Client: The site on this target, a bacterial damage-inducible protein, mixes acidic side chains with hydrophobic patches along strands and helices. How can a binder cover the greasy parts while satisfying polar groups that would otherwise prefer water?

The target sequence is: MNDELLKLSNQISDILKKLNHTVAVSESSAGGLISAHLLAIPGASAYFIGSAVLYTRKASEAFINVTDEDLTGIRSATQEYALFNARRVKEMLGTTWGIAETGASGPTGNRYGDPAGHSAIAISGLVEESVTISTNNSDRELNMIEFTKKTFEEFISVISD

The starting minibinder is: MKKTLKKLVIRIADPDSSGKPPEVVFEITLDLGNGRTIEKRSRTTNPKSRAKRFIKFVKEALS

Co-folded model of the target and the binder:
């Protein structure tokens, strides 16, 4: 566990418990770090309903029932793809919020030409928000941590309003 | 290095026939230097609160 990420997930825990809100998570290149840090806070069952690590198309098809029609004109590592995943996990699990991350942690970029350090993050729920970041870093583990950190920062911003 | 605002858009999303207030879309792109960037979109039917937070975000990013 990363101490900085735990500080952020503690903030998320406090806010969601106070609001009586729940969250579902879709992760790709973050690899489960988002879910792990949300779960690490005692009492997480009050707000954390479930997640999927959707690293491949096969996983998306199997776990969240993705079809070719769902993704017409949408590729991975985009804000549109992240928003689709956030909406789908929210709907399937009946949560207040869905959050999603999809990116290229490195050391190489993805097949679409996005460089290592590129990630798209989305939040669906009472409001919708999406963001694309570039870290300009090829270190895979540091990018996984940074993608998780940015996901938490954006979620805190949305739920603190 | 200097942070640069590359894009700032505030627009009304296409209204529908539901009778509800149309959504307002906020878009921003920042170049943070050293190849780091942020592209953010936010969409809301209650723009007053979001506009204040959005303006604050822009001011802090450019300071």

Consultant: It needs to match both shape and chemistry. Every structure and binding outcome here is a prediction from a modelled interface, not a measurement. Positions up to 63 are the binder's, and all the higher ones we discuss are the target's.

Client: The start has no reliable pose, so its contacts are unknown. Is binding lost with S18T+N34D+R43K+R53Q?

Consultant: No, it's predicted to improve, and this mutant becomes the working design. Lys43 pairs its backbone with target Glu128, despite lying near the like-charged Arg87. Asp34 makes a backbone hydrogen bond to Asn136, Gln53 grazes Ser157 and Asp161, and Thr18 has no lasting contact. No single substitution can take the credit.

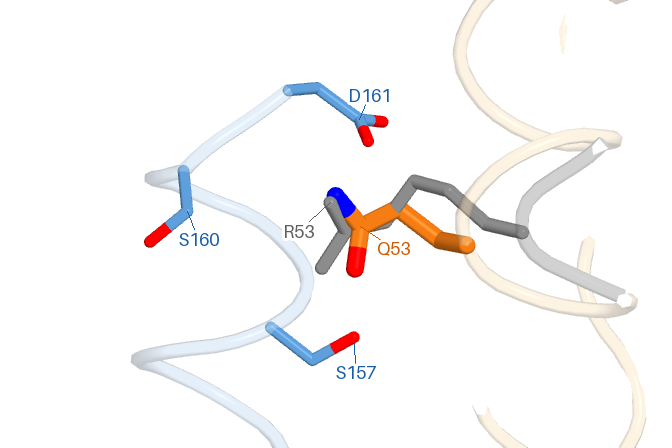
R53Q beside target Ser157, Ser160 and Asp161, with the old side chain gray, the new one orange and target residues blue. Throughout, dashed lines are the polar contacts of just the one model drawn; the description keeps to bonds found in a majority of the models.

Client: Lys20 and Glu27 have no steady partners, Arg36 rests on target Ser134 and Thr135, and Arg41 pairs backbones with Ser130. Might K20E+E27K+R36V+R41V bind more poorly?

Consultant: Yes, poorer binding is expected. No dependable pose emerges, so the contacts can't identify the cause.

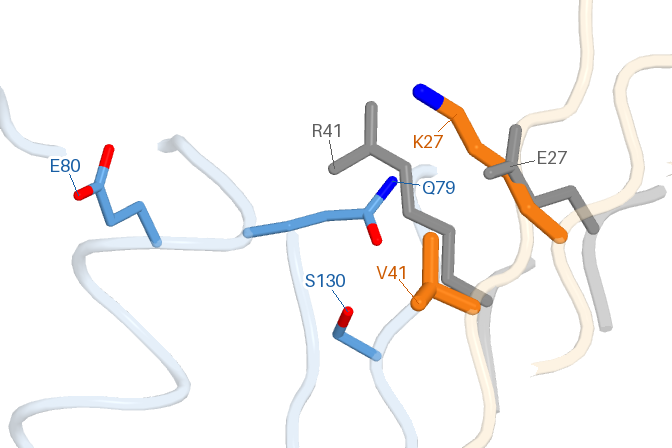
R41V and E27K, with target Gln79, Glu80 and Ser130.

Client: Comment on whether R41Q+R50E favours binding. Besides Arg41, it replaces helical Arg50, which forms salt bridges with target Glu129 and Asp161, hydrogen-bonds to Ser157 and leans on Val158.

Consultant: It strongly disfavours predicted binding and leaves no settled pose. Glutamate at 50 would plausibly repel both acids, though R41Q may contribute.

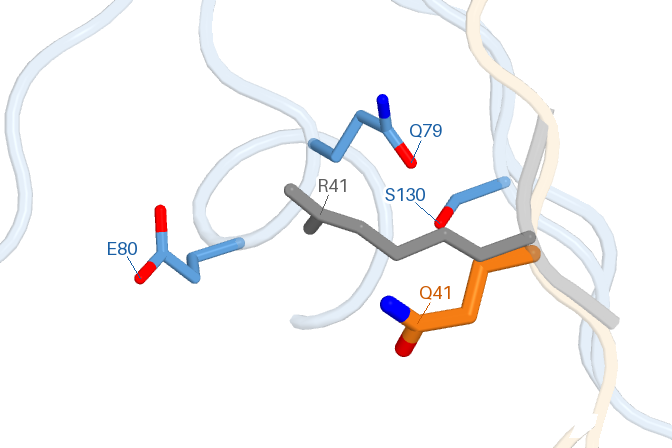
R41Q, with target Gln79, Glu80 and Ser130.

Client: Ile38 lies against target Ile133, and Arg50 bridges those acids. If we swap in I38P+R50W, does the binder hold on differently?

Consultant: Yes, it's predicted to lose hold, and its placement becomes uncertain. Proline may distort the binder's strand, while tryptophan cannot replace arginine's charge.

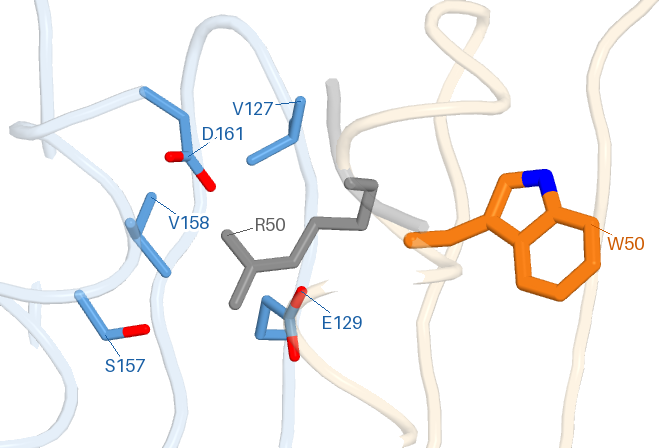
R50W, with target Val127, Glu129, Ser157, Val158 and Asp161.

Client: Can I order I38L+V58I without worrying about losing binding? Ile38 touches target Ile133, while Val58, in the helix, has no stable contact.

Consultant: Yes, binding should improve, and both substitutions carry forward. Leu38 meets Ile133 and Ser134, and Ile58 stays out of the interface. Binder Glu39 trades a backbone bond to Gln79 for a side-chain one and adds a bond to Thr132, while Ser42 loses its packing on Glu129. Leucine may seat the strand better, but its effect isn't isolated.

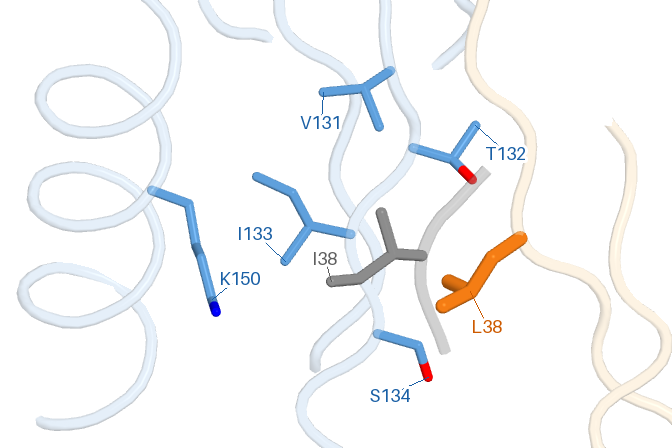
I38L, with target Val131, Thr132, Ile133, Ser134 and Lys150.

Client: Arg41 now touches target Gln79 and forms a salt bridge with Glu80, while Lys20 remains free. Is binding lost with K20E+R41T?

Consultant: Yes, predicted binding declines sharply. Thr41 keeps only the backbone pairing with Ser130, and Glu20 finds no partner. Glu39 also loses its new bonds to Gln79 and Thr132, so the cost may extend beyond position 41.

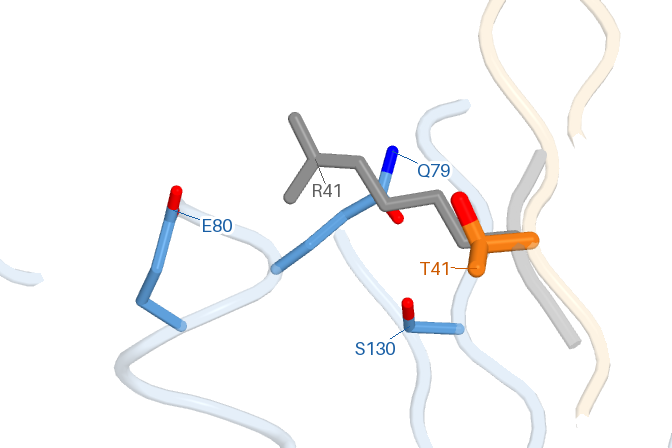
R41T, with target Gln79, Glu80 and Ser130.

Client: Might R41Y+R50Q bind more poorly? Arg41 pairs with target Glu80, and Arg50 with Glu129 and Asp161.

Consultant: Yes, much poorer binding is expected, without a convincing pose. Neither replacement is charged, and the loss fits a need for positive charge at 50, although that position doesn't change alone.

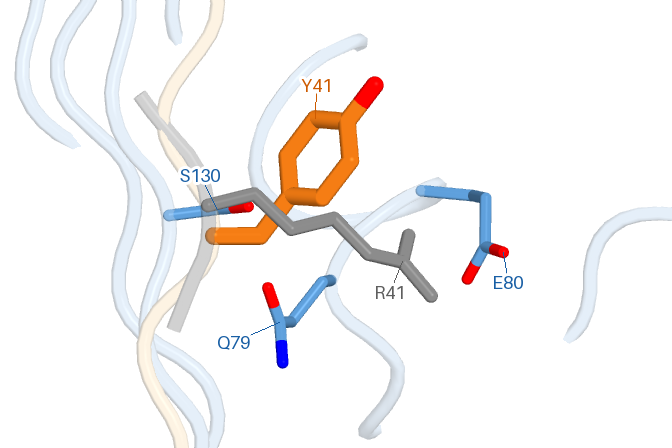
R41Y, with target Gln79, Glu80 and Ser130.

Client: Ile28 has no steady target contact, while Arg36 hydrogen-bonds to Ser134 and lies against Asn136. Comment on whether I28V+R36V favours binding.

Consultant: It favours binding in the model and becomes the working design. Val28 makes no lasting contact and Val36 only brushes Ser134, but binder Phe57 now settles against Val131. The smaller side chains may let the binder sit differently.

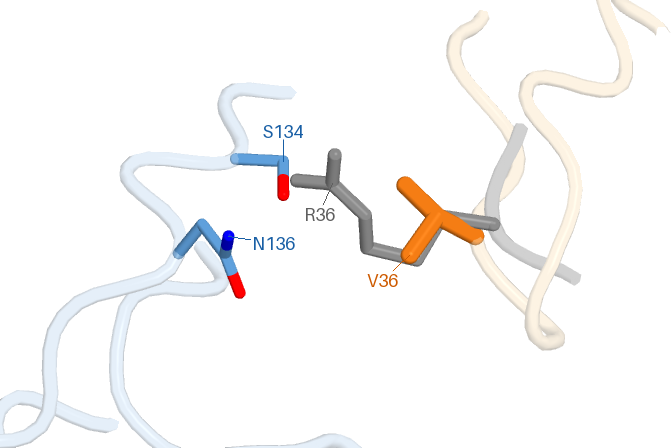
R36V, with target Ser134 and Asn136.

Client: Glu39 bonds to target Gln79 and Thr132, and Asn46, in a loop, skims Asp161. With E39D+N46M, does the binder hold on differently?

Consultant: Yes, its predicted hold is far weaker, with no clear pose. Aspartate is one carbon shorter and may not reach Gln79, though methionine could also be responsible.

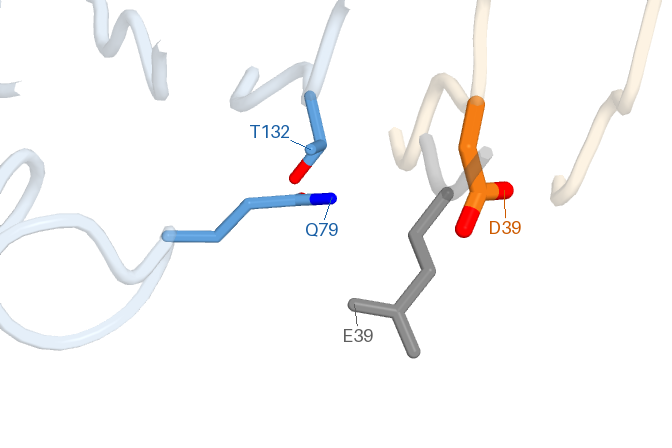
E39D, with target Gln79 and Thr132.

Client: Arg41 still engages target Gln79, Glu80 and Ser130, and Phe57 covers Val131. Can I order R41V+F57D without losing binding?

Consultant: Yes, binding should improve, so both are kept. Val41 retains the Ser130 backbone pairing, and Asp57 hydrogen-bonds to Ser157. Binder Thr37 gains backbone pairing with Ser134, Asp34 bonds to Asn136, and Leu38 reaches Val131. Longer strand pairing may outweigh the losses, which include the salt bridges from Arg41 to Glu80 and Lys40 to Glu129. R41V also appears in an earlier losing mutant, so its company matters.

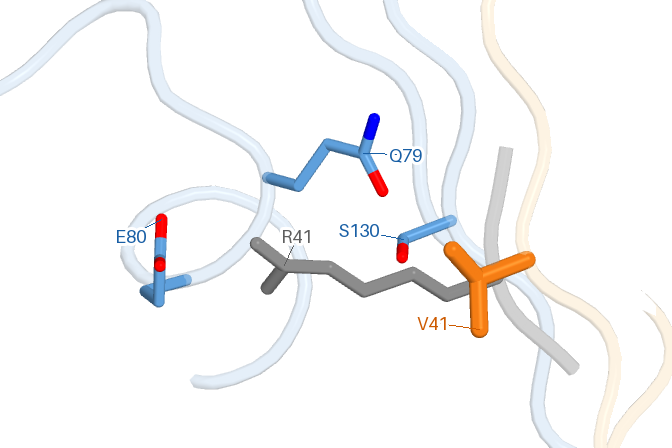
R41V, with target Gln79, Glu80 and Ser130.

Client: With Val41 paired to target Ser130 and Asp57 bonded to Ser157, is binding lost with V41A+D57E?

Consultant: Yes, computed binding falls steeply. Both bonds survive, but the longer Glu57 comes close to target Glu154, suggesting repulsion. Binder Ser49, Arg50 and Gln53 each lose a packing contact, although Lys40 regains its bridge to Glu129.

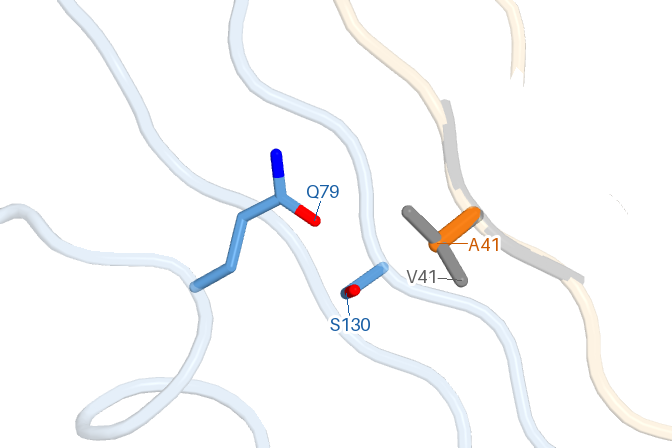
V41A, with target Gln79 and Ser130.

Client: Starting from those same Ser130 and Ser157 contacts, might V41I+D57E bind more poorly?

Consultant: Yes, far poorer binding is expected. Ile41 keeps the backbone bond, Glu57 again approaches Glu154, and the same helix packing disappears. Similar losses with a smaller and a larger residue at 41 point toward the shared D57E, without proving it.

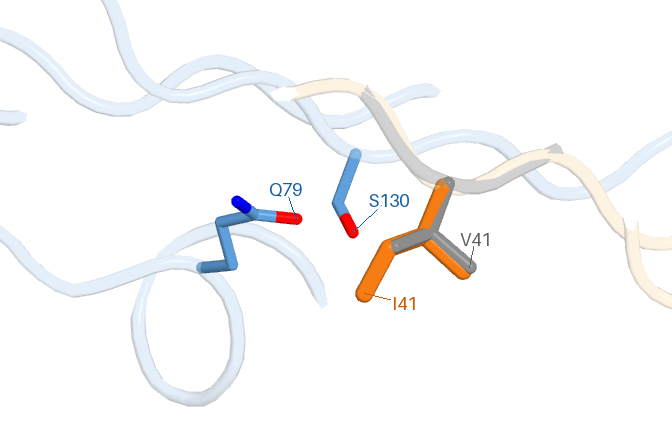
V41I, with target Gln79 and Ser130.

Client: Val36 lightly touches target Ser134 through Asn136, and Leu38 sits on Val131 and Ile133. Comment on whether V36I+L38I favours binding.

Consultant: It's predicted to disfavour binding. Ile36 gains packing against Thr135, but Ile38 only grazes Val131, Thr132 and Lys150. Isoleucine branches nearer the backbone than leucine, which may fit this patch less well.

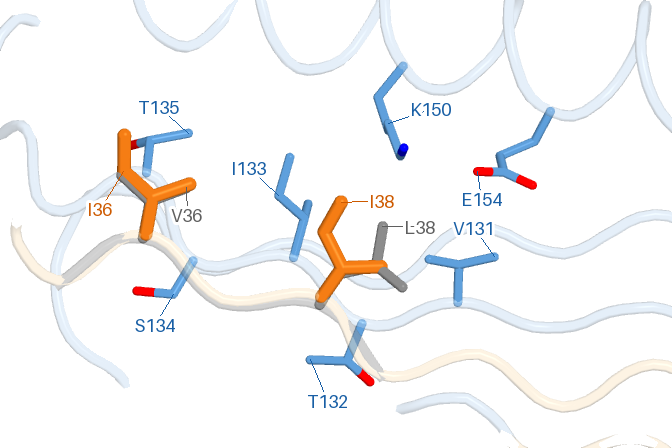
L38I and V36I, with target Val131 through Thr135, Lys150 and Glu154.

Client: Leu38 spans that patch, and Glu39 makes backbone bonds to target Gln79 and Thr132. If we swap in L38F+E39R, does the hold change?

Consultant: Yes, the modelled hold weakens. Arg39 gains a salt bridge to Glu80, but Phe38 keeps only Val131, and the backbone bonds from Asp34 and Thr37 vanish. The bulky ring may lift that end of the strand.

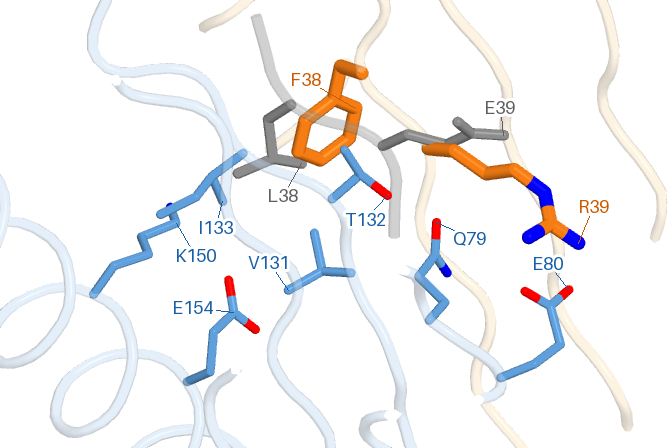
E39R and L38F, with target Gln79, Glu80, Val131, Thr132 and Ile133.

Client: Can I order V36A+S42R without losing binding? Val36 skims target Ser134 through Asn136, and Ser42 hydrogen-bonds to Glu129.

Consultant: No, binding is expected to drop greatly. Ala36 touches Thr135, while Arg42 contacts Val127 and Ser157 and forms a salt bridge with Glu129. Arg50 loses its own bridge to that acid, so the two arginines may be competing.

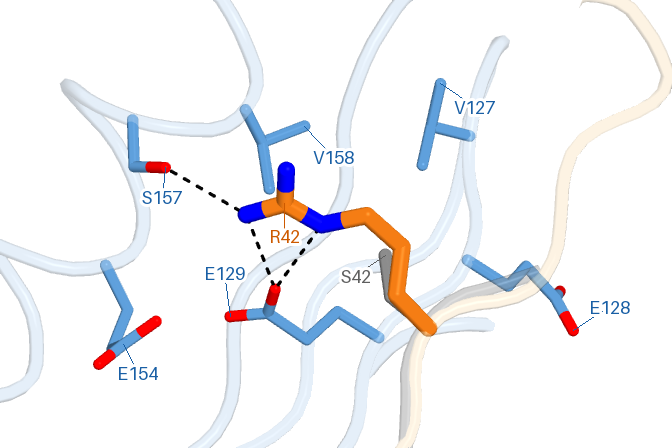
S42R, with target Val127, Glu128, Glu129 and Ser157.

Client: Asp34 has a backbone bond to target Asn136, and Leu38 covers Val131 and Ile133. Is binding lost with D34E+L38D?

Consultant: Yes, a large decline is predicted. Glu34 has no steady partner, and Asp38 merely brushes Ser134. A carboxylate probably suits the hydrophobic patch poorly, since it is costly to strip of water.

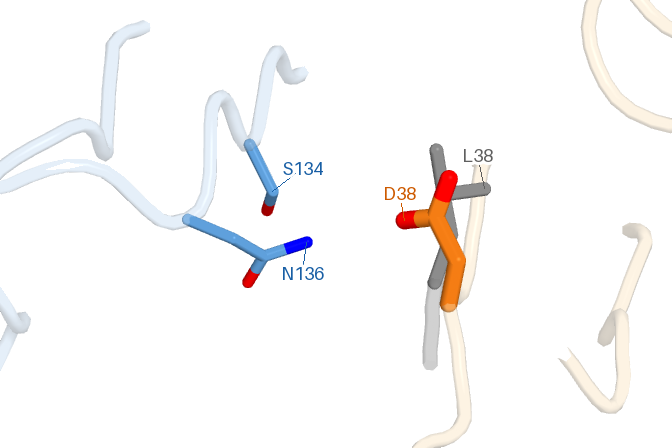
L38D, with the old binder laid onto the new pose beside target Ser134 and Asn136.

Client: Lys40 lies across target Glu129 and Val131 and bridges to Glu154. Lys43 pairs backbones with Glu128, near Arg87. Might K40M+K43E bind more poorly?

Consultant: Yes, much poorer binding is expected, and no reliable pose remains. Glu43 could in principle attract Arg87, but losing the Lys40 salt bridge and adding negative charge near an acidic site may matter more.

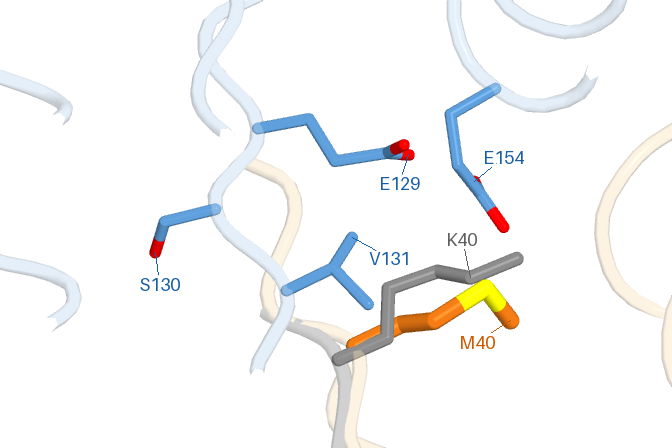
K40M laid onto the earlier design's pose, with target Glu129, Ser130, Val131 and Glu154.

Client: Thr37 and Lys43 pair with the target backbone, Ser42 bonds to Glu129, and Arg50 bridges Glu129 and Asp161. Does T37S+S42I+K43L+R50Q hold on differently?

Consultant: Yes, it's predicted to hold far less well, with no trustworthy pose. Four substitutions obscure the cause, but the result matches the other mutants lacking Arg50.

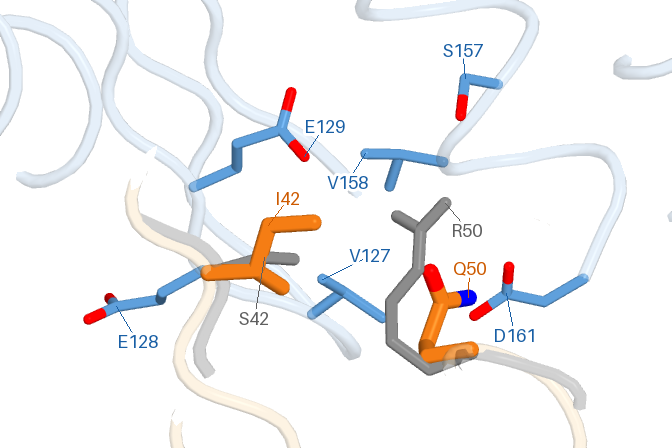
R50Q and S42I laid onto the earlier design's pose, with target Val127, Glu129, Ser157 and Asp161.

Client: Which design comes out best overall?

Consultant: The working design carrying S18T+I28V+N34D+R36V+I38L+R41V+R43K+R53Q+F57D+V58I. Its predicted binding is far better than the start's, and its interface is confidently modelled.

Its sequence is: MKKTLKKLVIRIADPDSTGKPPEVVFEVTLDLGDGVTLEKVSKTTNPKSRAKQFIKDIKEALS

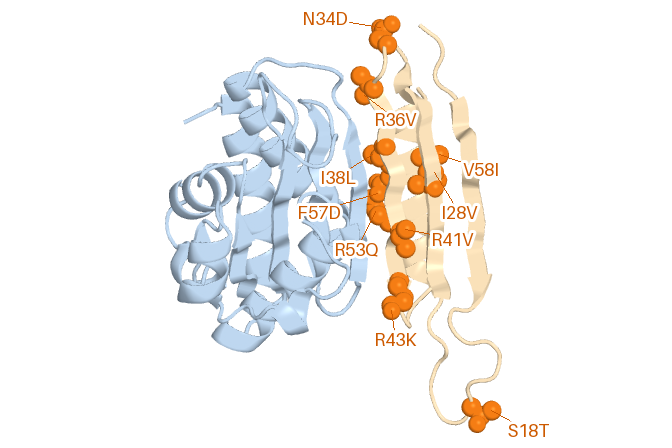
The final complex, with the target pale blue, the binder pale orange and side chains that differ from the start as orange spheres.

Client: What does this target want from a binder?

Consultant: The predictions favour a binder strand paired along the target's strand, with the backbones of Thr37, Glu39, Val41 and Lys43 meeting Ser134, Thr132, Ser130 and Glu128, respectively. On that strand, they favour leucine at 38 over Val131 and Ile133, a positive lysine at 40 for Glu154, and a small polar serine at 42 for Glu129. Valine serves at 36 and 41, where arginine is dispensable. From the helix, they favour Arg50 between Glu129 and Asp161, and a short aspartate at 57 bonding to Ser157.

They disfavour mutants that remove the positive charge at 40 or 50, put proline, an acid or an aromatic ring at 38, or lengthen Asp57 toward target Glu154. A new salt bridge is also no bargain when existing bonds give way. Because the substitutions all come in groups, each preference remains an inference.